The target is the C-terminal domain of rat glutathione S-transferase alpha-1.

Target sequence: DMKERALIDMYTEGILDLTEMIMQLVICPPDQKEAKTALAKDRTKNRYLPAFEKVLKSHGQDYLVGNRLTRVDIHLLELLLYVEEFDASLLTSFPLLKAFKSRISSLPNVKKFLQPGSQRKLPV

Starting nanobody sequence: QLQLVESGGGLVQPGGSLRLSCAASGFNFGDYAIAWVRQPHGKGLEYIATITAILGATYYSDSVKGRFTISRDNAKNTLYLQMNSLKPEDTAMYYCARLNLSSKNGILYKGQGTQVTVSS

The predicted pose of the binder on its target:
């Protein structure tokens, strides 16, 4: 459990780093936007998504950590939704992440969590 | 139709606090990341804070970290910005904005704004 919690925290930090990079692009000065967009696409395709695809491939399980739904799976789902909005072509080379996105978003308790008006309380 | 209506601005002394609200309608508020941005008089838009749609993860510009707190209430379709330890440099028109993250057609949707003035 302590090892699993450490993995959850580590993966969450990586997910949030990329999320922040994507979010900040919308408001960046116009003269910087092309370069920063190219950097964000490069980091997504060549650093972050390969790392999480490799995690899923390494154990072959449906979740990132512990073969069970944890908060980090929902963090990754949210990142993948933002990546898709940002540039859906970035997901093309990552079949396990594409399957993950579909699988997690289809879970009944995740669907309820995502509904408007939900308290959005994460499992411990 | 998409509407974002900011409120809660006003005149405040340095060191003071204000809480801004943004009422959203015309879209599924809980599906979108929402931001606060500001525009000091005669200057461009400046990023302040973002909160993600699903998990409520928060991000802040360096200029406001530790002083401002973004939050959302999806049941009320409302975004908030708690501003503490206000400085004259925080004087600006404040907008809430629905982010369009598309790399090809990124468009910022914002309301009419609420003025915050910090002066001694």
């Amino acid at each position: 459990d302590m090892k699993e919690r450490a993995l959850i925290d580590m993966y969450t930090e990586g997910i949030l780093d990329l999320t922040e990079m994507i979010m900040q692009l919308v408001i960046c000065p116009p003269d910087q936007k092309e370069a920063k967009t190219a950097l964000a696409k490069d980091r997504t395709k060549n650093r972050y998504l390969p790392a999480f695809e490799k995690v899923l491939k390494s154990h072959g399980q449906d979740y990132l950590v512990g073969n069970r739904l944890t908060r980090v799976d929902i963090h990754l789902l949210e990142l993948l939704l933002y990546v898709e909005e940002f540039d859906a072509s970035l997901l093309t080379s990552f079949p396990l992440l594409k399957a993950f996105k579909s699988r997690i978003s289809s879970l009944p308790n995740v669907k309820k969590f995502l509904q408007p008006g939900s308290q959005r309380k994460l499992p411990v | 139709q998409l509407q974002l209506v900011e409120s809660g601005g006003g005149l405040v002394q340095p060191g003071g606090s204000l809480r801004l609200s943004c009422a959203a309608s015309g879209f599924n508020f809980g599906d979108y990341a929402i931001a606060w941005v500001r525009q000091p008089h005669g200057k461009g838009l400046e990023y302040i804070a973002t909160i993600t749609a699903i998990l409520g993860a928060t991000y802040y510009s360096d200029s406001v970290k530790g002083r401002f707190t973004i939050s959302r209430d999806n049941a009320k379709n409302t975004l908030y910005l708690q501003m503490n330890s206000l400085k004259p440099e925080d004087t600006a028109m404040y907008y809430c904005a629905r982010l369009n993250l598309s790399s090809k057609n990124g468009i910022l949707y914002k309301g009419q704004g609420t003025q915050v003035t910090v002066s001694s």

However plausible they seem, all structures and binding effects described here are computed predictions, not measurements.

## Variant 1: position 100

The first mutation is N to S at binder position 100, where the asparagine only grazes the target's V26 and E85. Once it is introduced, the binder is predicted to be neither tighter nor weaker, so the starting design remains the running best. Serine is just as peripheral, which probably explains the indifference.

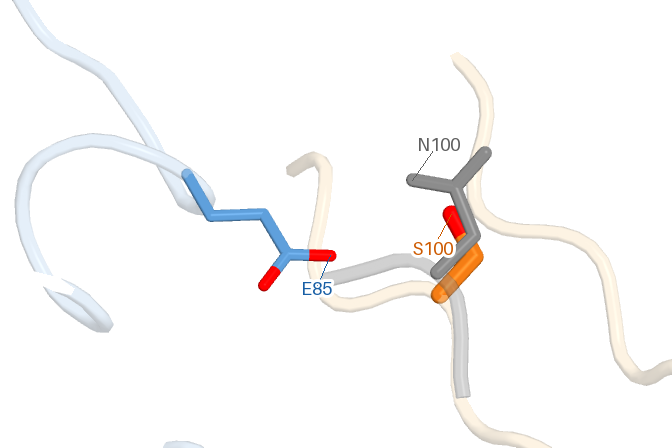
N to S at position 100 beside target E85, with the old side chain gray, the new one orange and target residues blue. Dashes in these pictures mark polar contacts in a single prediction; the description keeps to bonds found in a majority of the models.

## Variant 2: positions 54, 101 and 103

This variant combines I to H at position 54, L to Y at 101 and S to L at 103. On the target, the isoleucine rests against E78, F113 and L114, the leucine covers I22, M23, Y82 and E85, and the serine hydrogen-bonds to K41 and F86.

If the binder undergoes these mutations, its complex is expected to form far less readily, and they are dropped. H54 loses target F113, Y101 loses the backbone hydrogen bond to target E85, and L103 leaves the serine's partners. Any of these losses could contribute.

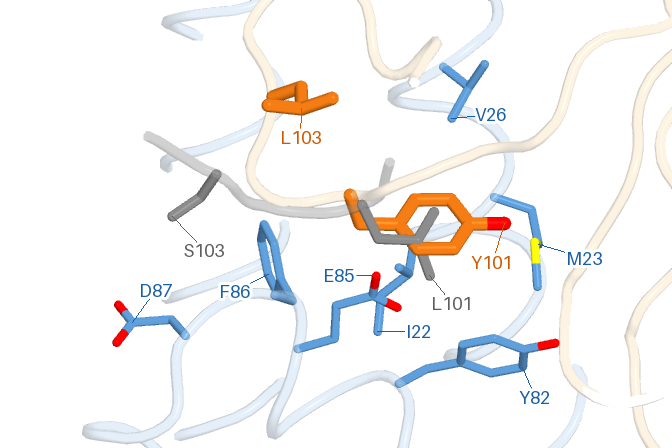
L to Y at 101 and S to L at 103, with target I22, M23, Y82, E85 and F86.

## Variant 3: positions 29, 100 and 106

Next come F to L at position 29, N to D at 100 and G to L at 106. The phenylalanine has no lasting target contact, the asparagine grazes target V26 and E85, and the glycine brushes target K33. Placed in the running best, these mutations shift predicted binding favorably, and all are carried forward.

L106 lies against target L25, V26, K33 and T37, and its backbone hydrogen-bonds to K33. L29 stays out of contact, while D100 brings a negative charge near target E85. The added nonpolar packing is a plausible source of the gain, although no mutation is tested alone.

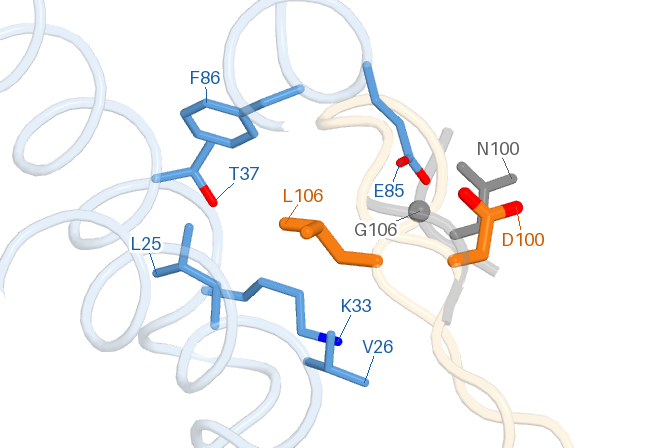
G to L at 106 and N to D at 100, with target L25, V26, K33, T37 and E85.

## Variant 4: position 108

The mutation is L to Y at position 108, where the leucine leans on target V26. In the model, this variant associates about as readily as the running best, and it is not kept. Tyrosine meets the same valine, so its larger ring apparently adds little.

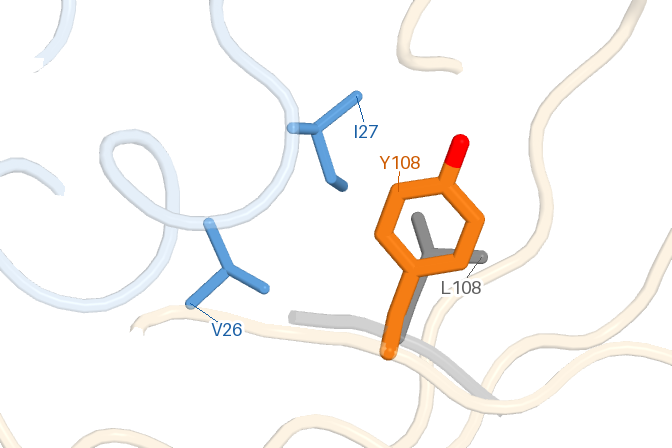
L to Y at 108, with target V26 and I27.

## Variant 5: position 52

T to N at position 52 replaces a threonine that hydrogen-bonds to target E78 and touches M23 and Y82. As far as predicted binding goes, the mutation is neutral, and threonine stays. Asparagine bonds to target Y82 instead, perhaps trading one polar contact for a comparable one.

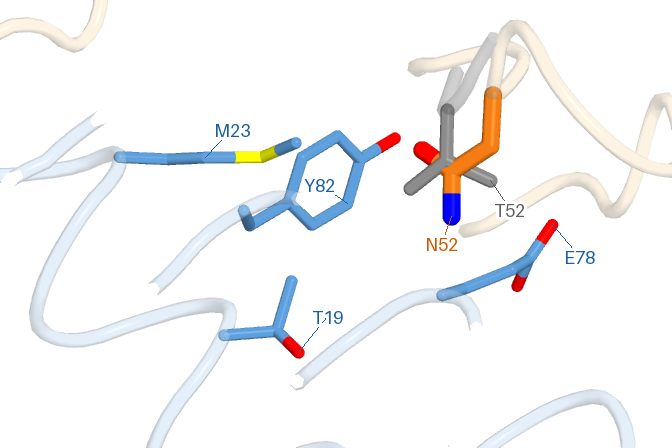
T to N at 52, with target T19, M23, E78 and Y82.

## Variant 6: position 31

D to S at position 31 alters a residue facing a target loop, where it touches P116, hydrogen-bonds to the G117 backbone and forms a salt bridge with R120. With this mutation, computed binding stays where it was, as does the running best. Serine hardly reaches the loop, suggesting that the salt bridge is worth little, as is common when water competes for charged groups.

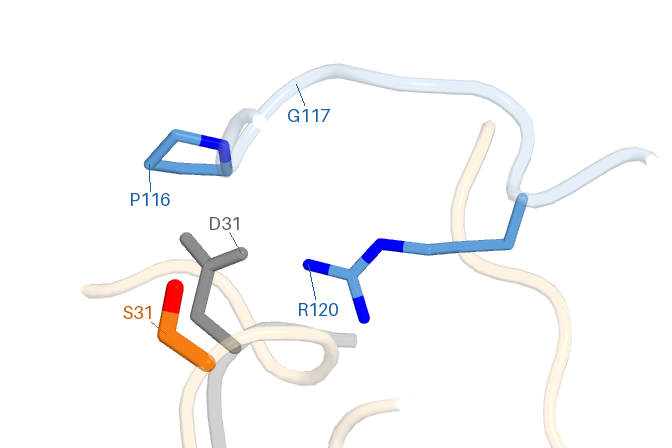
D to S at 31, with target P116, G117 and R120.

## Variant 7: position 103

S to L at position 103 now comes alone, removing the hydroxyl that bonds to target K41 and the F86 backbone. Once it is introduced, modelled binding is neither tighter nor weaker, and serine is retained. Leucine keeps a backbone hydrogen bond with target F86 and packs against F86 and D87, which may compensate. This hints that the other mutations mattered more in variant 2, though the background differs.

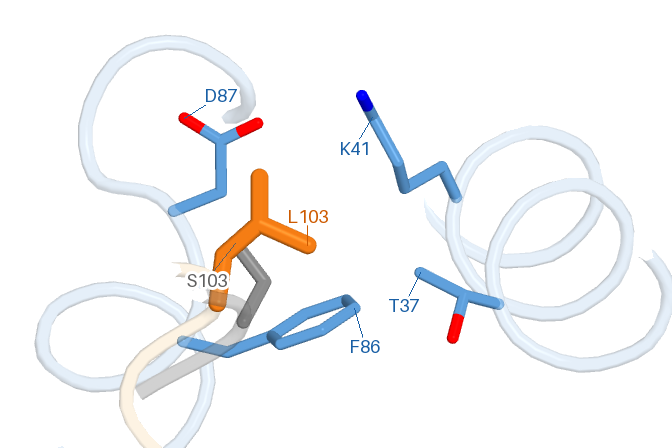
S to L at 103, with target T37, K41, F86 and D87.

## Variant 8: position 55

The mutation is L to T at position 55. The leucine sits among target I74, H75, E78 and F113, with its backbone hydrogen-bonded to E78. If the binder undergoes this change, the complex is predicted to form more readily, and the variant becomes the running best.

Threonine gives up target F113, keeps the other contacts and adds a side-chain hydrogen bond to target E78. Either its compact shape or its hydroxyl could account for the gain.

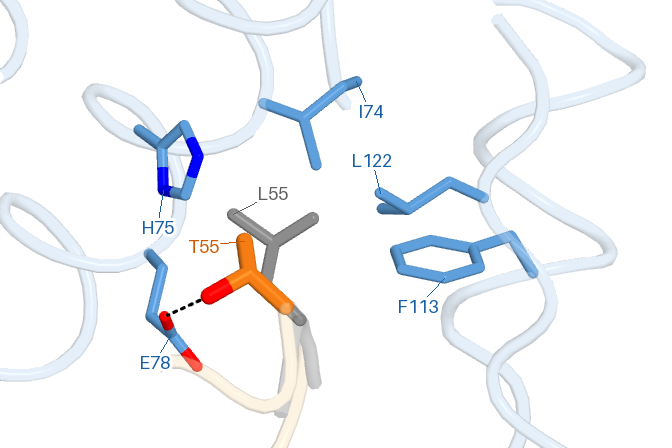
L to T at 55, with target I74, H75, E78, F113 and L122.

## Variant 9: position 55

T to E at position 55 replaces that threonine beside target I74, H75 and E78. Placed in the running best, it shifts predicted binding very unfavorably and is discarded. Glutamate keeps the backbone bond to target E78 but loses the side-chain bond and the packing there. Confining a negative charge beside another carboxylate is probably costly.

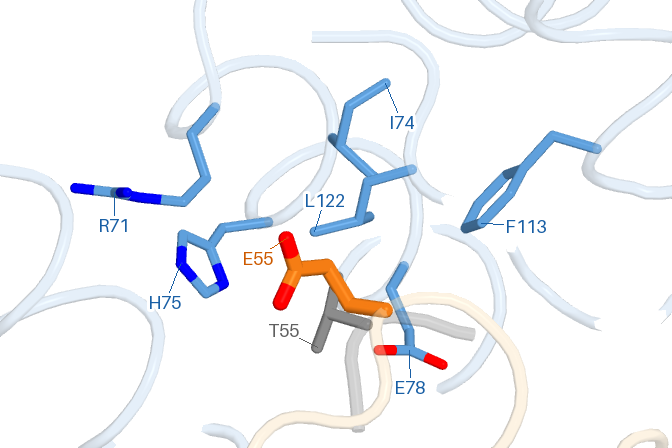
T to E at 55, with target R71, I74, H75, E78, F113 and L122.

## Variant 10: position 28

N to T at position 28 changes a residue lying against target G117. The variant is expected to associate as readily as the running best, which stands. Threonine only skims target P116, and binder D31 loses its contacts with this loop, again suggesting that they contribute little.

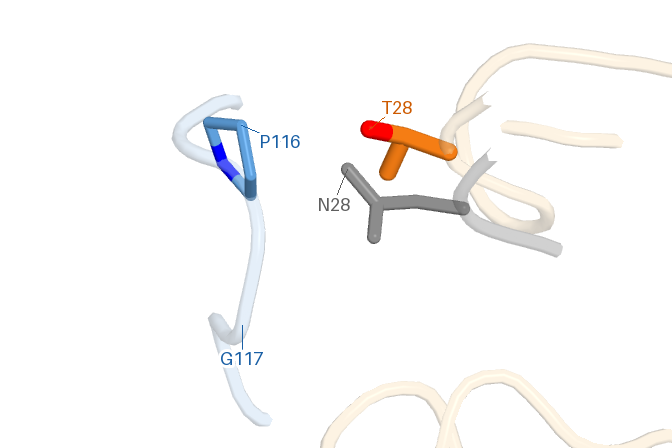
N to T at 28, with target P116 and G117.

## Variant 11: position 33

A to L at position 33 enlarges a side chain that now scarcely reaches target M23 and Y82. As far as computed binding goes, this is neutral, and alanine stays. Leucine does pack against both residues, but binder D31 loses contact with target P116 and G117. The contacts do not clearly explain why the extra packing earns nothing.

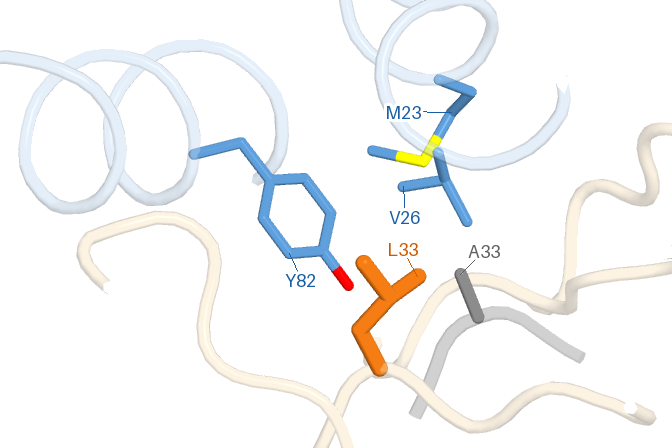
A to L at 33, with target M23, V26 and Y82.

## Variant 12: position 31

D to S at position 31 returns, now in the binder carrying T55. The aspartate still engages target P116, G117 and R120. When it comes to predicted binding, little changes, and the mutation is not kept. Serine makes no persistent contact, strengthening the inference that this side chain is dispensable.

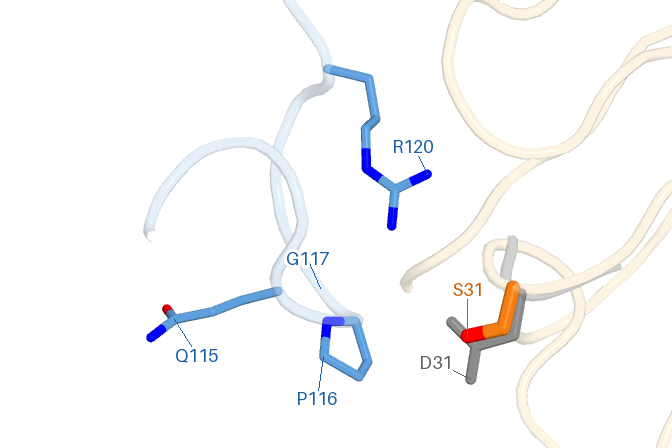
D to S at 31, with target Q115, P116, G117 and R120.

## Variant 13: position 103

S to T at position 103 adds a methyl group to the serine that bonds to target K41 and F86. Once it is introduced, the binder is predicted to be slightly tighter, and it becomes the running best.

Threonine itself has no stable target contact. Instead, binder K104 settles against target L25 and binder L101 regains target I22, while binder T50 and T52 lose target M23. The small gain may therefore come from a rearrangement of the binder's loop.

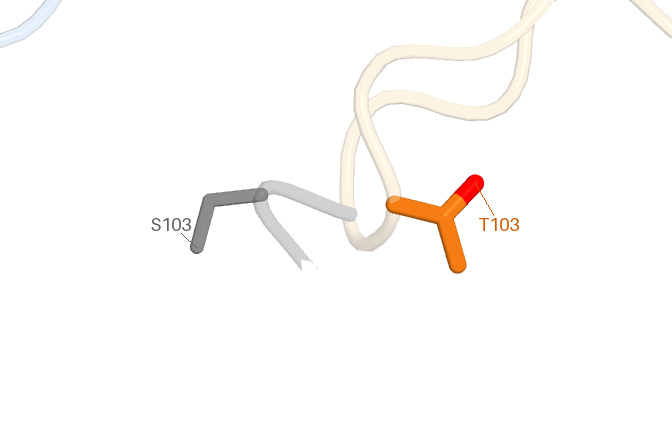
S to T at 103, with the old binder laid onto the new pose and no target residue near enough to draw.

## Variant 14: positions 28, 30 and 55

This variant carries N to T at position 28, G to S at 30 and T to V at 55. The asparagine now touches target P116, the glycine backbone bonds to target R120, and the threonine contacts target I74, H75, E78 and L122. With these mutations, the modelled complex forms about as readily, and none is adopted.

T28 keeps target P116, and S30 adds a hydrogen bond to target R120. V55 keeps most of threonine's packing without the hydroxyl. Compact shape may thus matter more than the side-chain bond at 55, unless the accompanying mutations mask a loss.

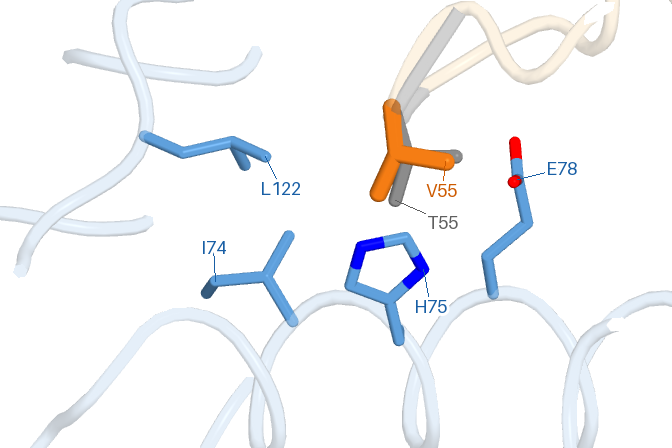
T to V at 55, with target I74, H75, E78 and L122.

## Variant 15: positions 33, 53 and 101

The mutations are A to Y at position 33, A to N at 53 and L to F at 101. A33 grazes target M23 and Y82, the A53 backbone bonds to target E78, Y82 and R120, and L101 covers target I22, M23, Y82 and E85. Placed in the running best, they shift predicted binding unfavorably and are dropped.

All three larger side chains contact target Y82, while binder T52 loses its packing there. Crowding around that tyrosine is a reasonable guess, but no single mutation can be blamed.

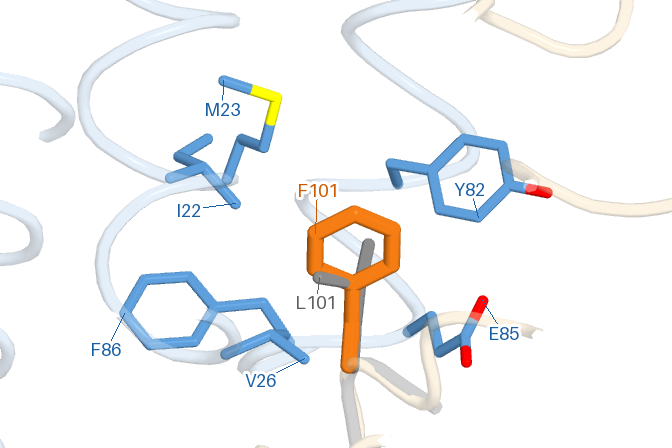
L to F at 101, with target I22, M23, V26, Y82, E85 and F86.

## Variant 16: positions 52, 101 and 106

Here T to N at position 52 joins L to I at 101 and L to Y at 106. T52 engages target E78 and Y82, L101 bridges target I22 and M23 to Y82 and E85, and L106 now rests only on target V26. This variant is predicted to associate far less readily than the running best and is set aside.

N52 still bonds to target E78, I101 exchanges target M23 for F86, and Y106 spreads over target L25, V26 and K33. Binder Y59 also lets go of target L16 and T19. Since N52 was tolerated earlier, suspicion falls on positions 101 and 106, or on the combination.

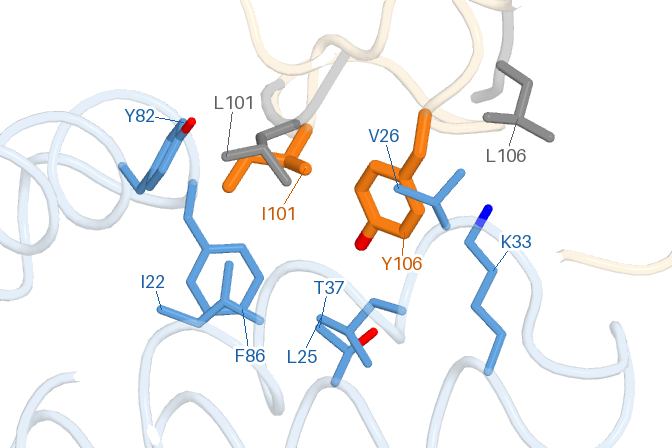
L to I at 101 and L to Y at 106, with target I22, L25, V26, K33, Y82 and F86.

## Variant 17: positions 54, 104 and 105

This variant has I to Y at position 54, K to Y at 104 and N to R at 105. I54 contacts target E78, F113 and L114, K104 lies along target L25, T37 and F86, and N105 brushes target V26. As far as predicted binding goes, the set is neutral, and the running best stands.

Y54 trades target F113 for L81 and R120 while keeping its backbone bond to E78. Y104 reproduces the lysine's contacts, and R105 stays marginal. Preserved packing and backbone bonds probably explain the tolerance.

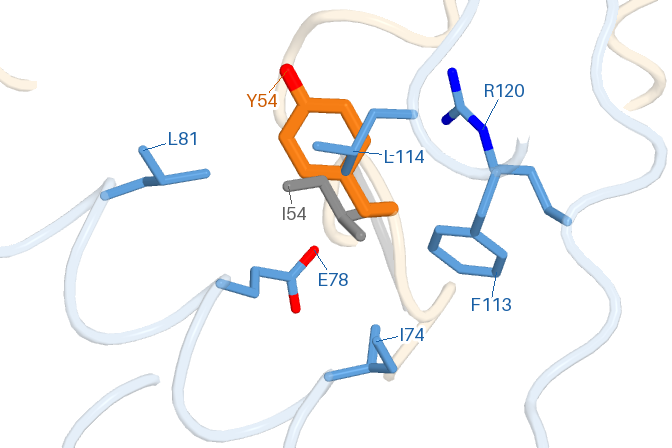
I to Y at 54, with target E78, L81, F113, L114 and R120.

## Variant 18: positions 30, 104 and 106

G to S at position 30 accompanies K to E at 104 and L to N at 106. The G30 backbone bonds to target R120, K104 packs against target L25, T37 and F86, and L106 touches target V26. With this combination, computed binding gets worse, and it is not kept.

S30 retains its bond, but E104 falls away from the target and N106 swaps its packing for a hydrogen bond to target K33. Because S30 was tolerated in variant 14, lost nonpolar contact at 104 or 106 is the likelier cause.

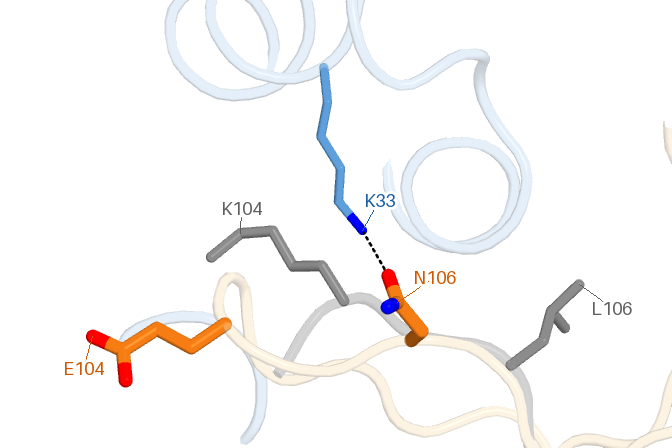
K to E at 104 and L to N at 106 near target K33, with the old binder laid onto the new pose.

## Variant 19: position 55

T to K at position 55 replaces the threonine nestled among target I74, H75, E78 and L122. Once it is introduced, the binder is predicted to be far weaker, and threonine stays. No reliable bound structure emerges, so the lysine's contacts cannot be interpreted. Although its charge is opposite to that of target E78, a long, charged side chain probably does not fit here.

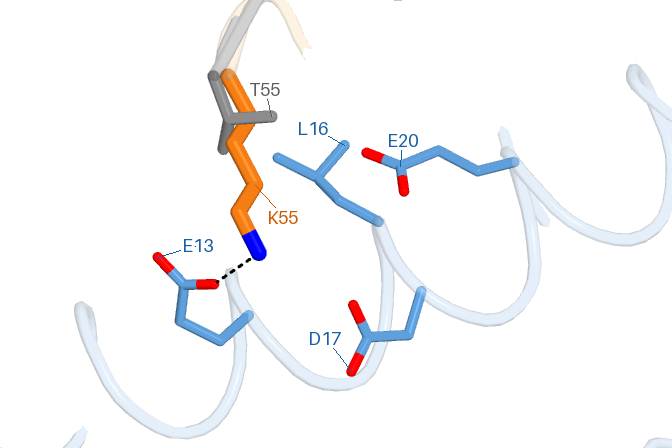
T to K at 55, with the old binder laid onto the new pose and target E13, L16, D17 and E20 drawn.

## The overall best design

Variant 13 is the overall best, with a confidently modelled interface and far better predicted binding than the start. It carries F to L at position 29, L to T at 55, N to D at 100, S to T at 103 and G to L at 106.

Final sequence: QLQLVESGGGLVQPGGSLRLSCAASGFNLGDYAIAWVRQPHGKGLEYIATITAITGATYYSDSVKGRFTISRDNAKNTLYLQMNSLKPEDTAMYYCARLDLSTKNLILYKGQGTQVTVSS

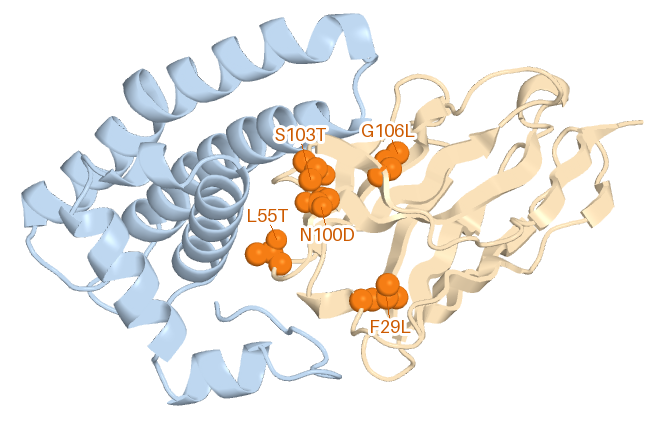
The whole final complex, with the target pale blue, the binder pale orange and side chains that differ from the start as orange spheres.

## What this target wants

The predictions favor a binder whose backbone at positions 53 to 55 hydrogen-bonds to target E78. Position 55 is the clearest lesson: a compact, uncharged residue suits it, with threonine ahead of leucine, valine apparently acceptable, and glutamate and lysine strongly disfavored. Nearby, position 52 accepts threonine or asparagine, and 54 appears to accept isoleucine or tyrosine.

They also favor nonpolar coverage of the target helix bearing I22, M23, L25 and V26. Leucines at binder positions 101 and 106 are the safest choices, although every replacement for them came with other mutations. Position 104 seems to need a side chain that can pack, such as lysine or tyrosine, and threonine at 103 helps slightly, perhaps indirectly.

The substitutions tried alone at binder positions 28, 31, 33 and 108 make little predicted difference. Besides charge at 55, the predictions argue against enlarging several side chains around target Y82 at once, and against replacing the packing at binder positions 104 and 106 with acidic or small polar residues.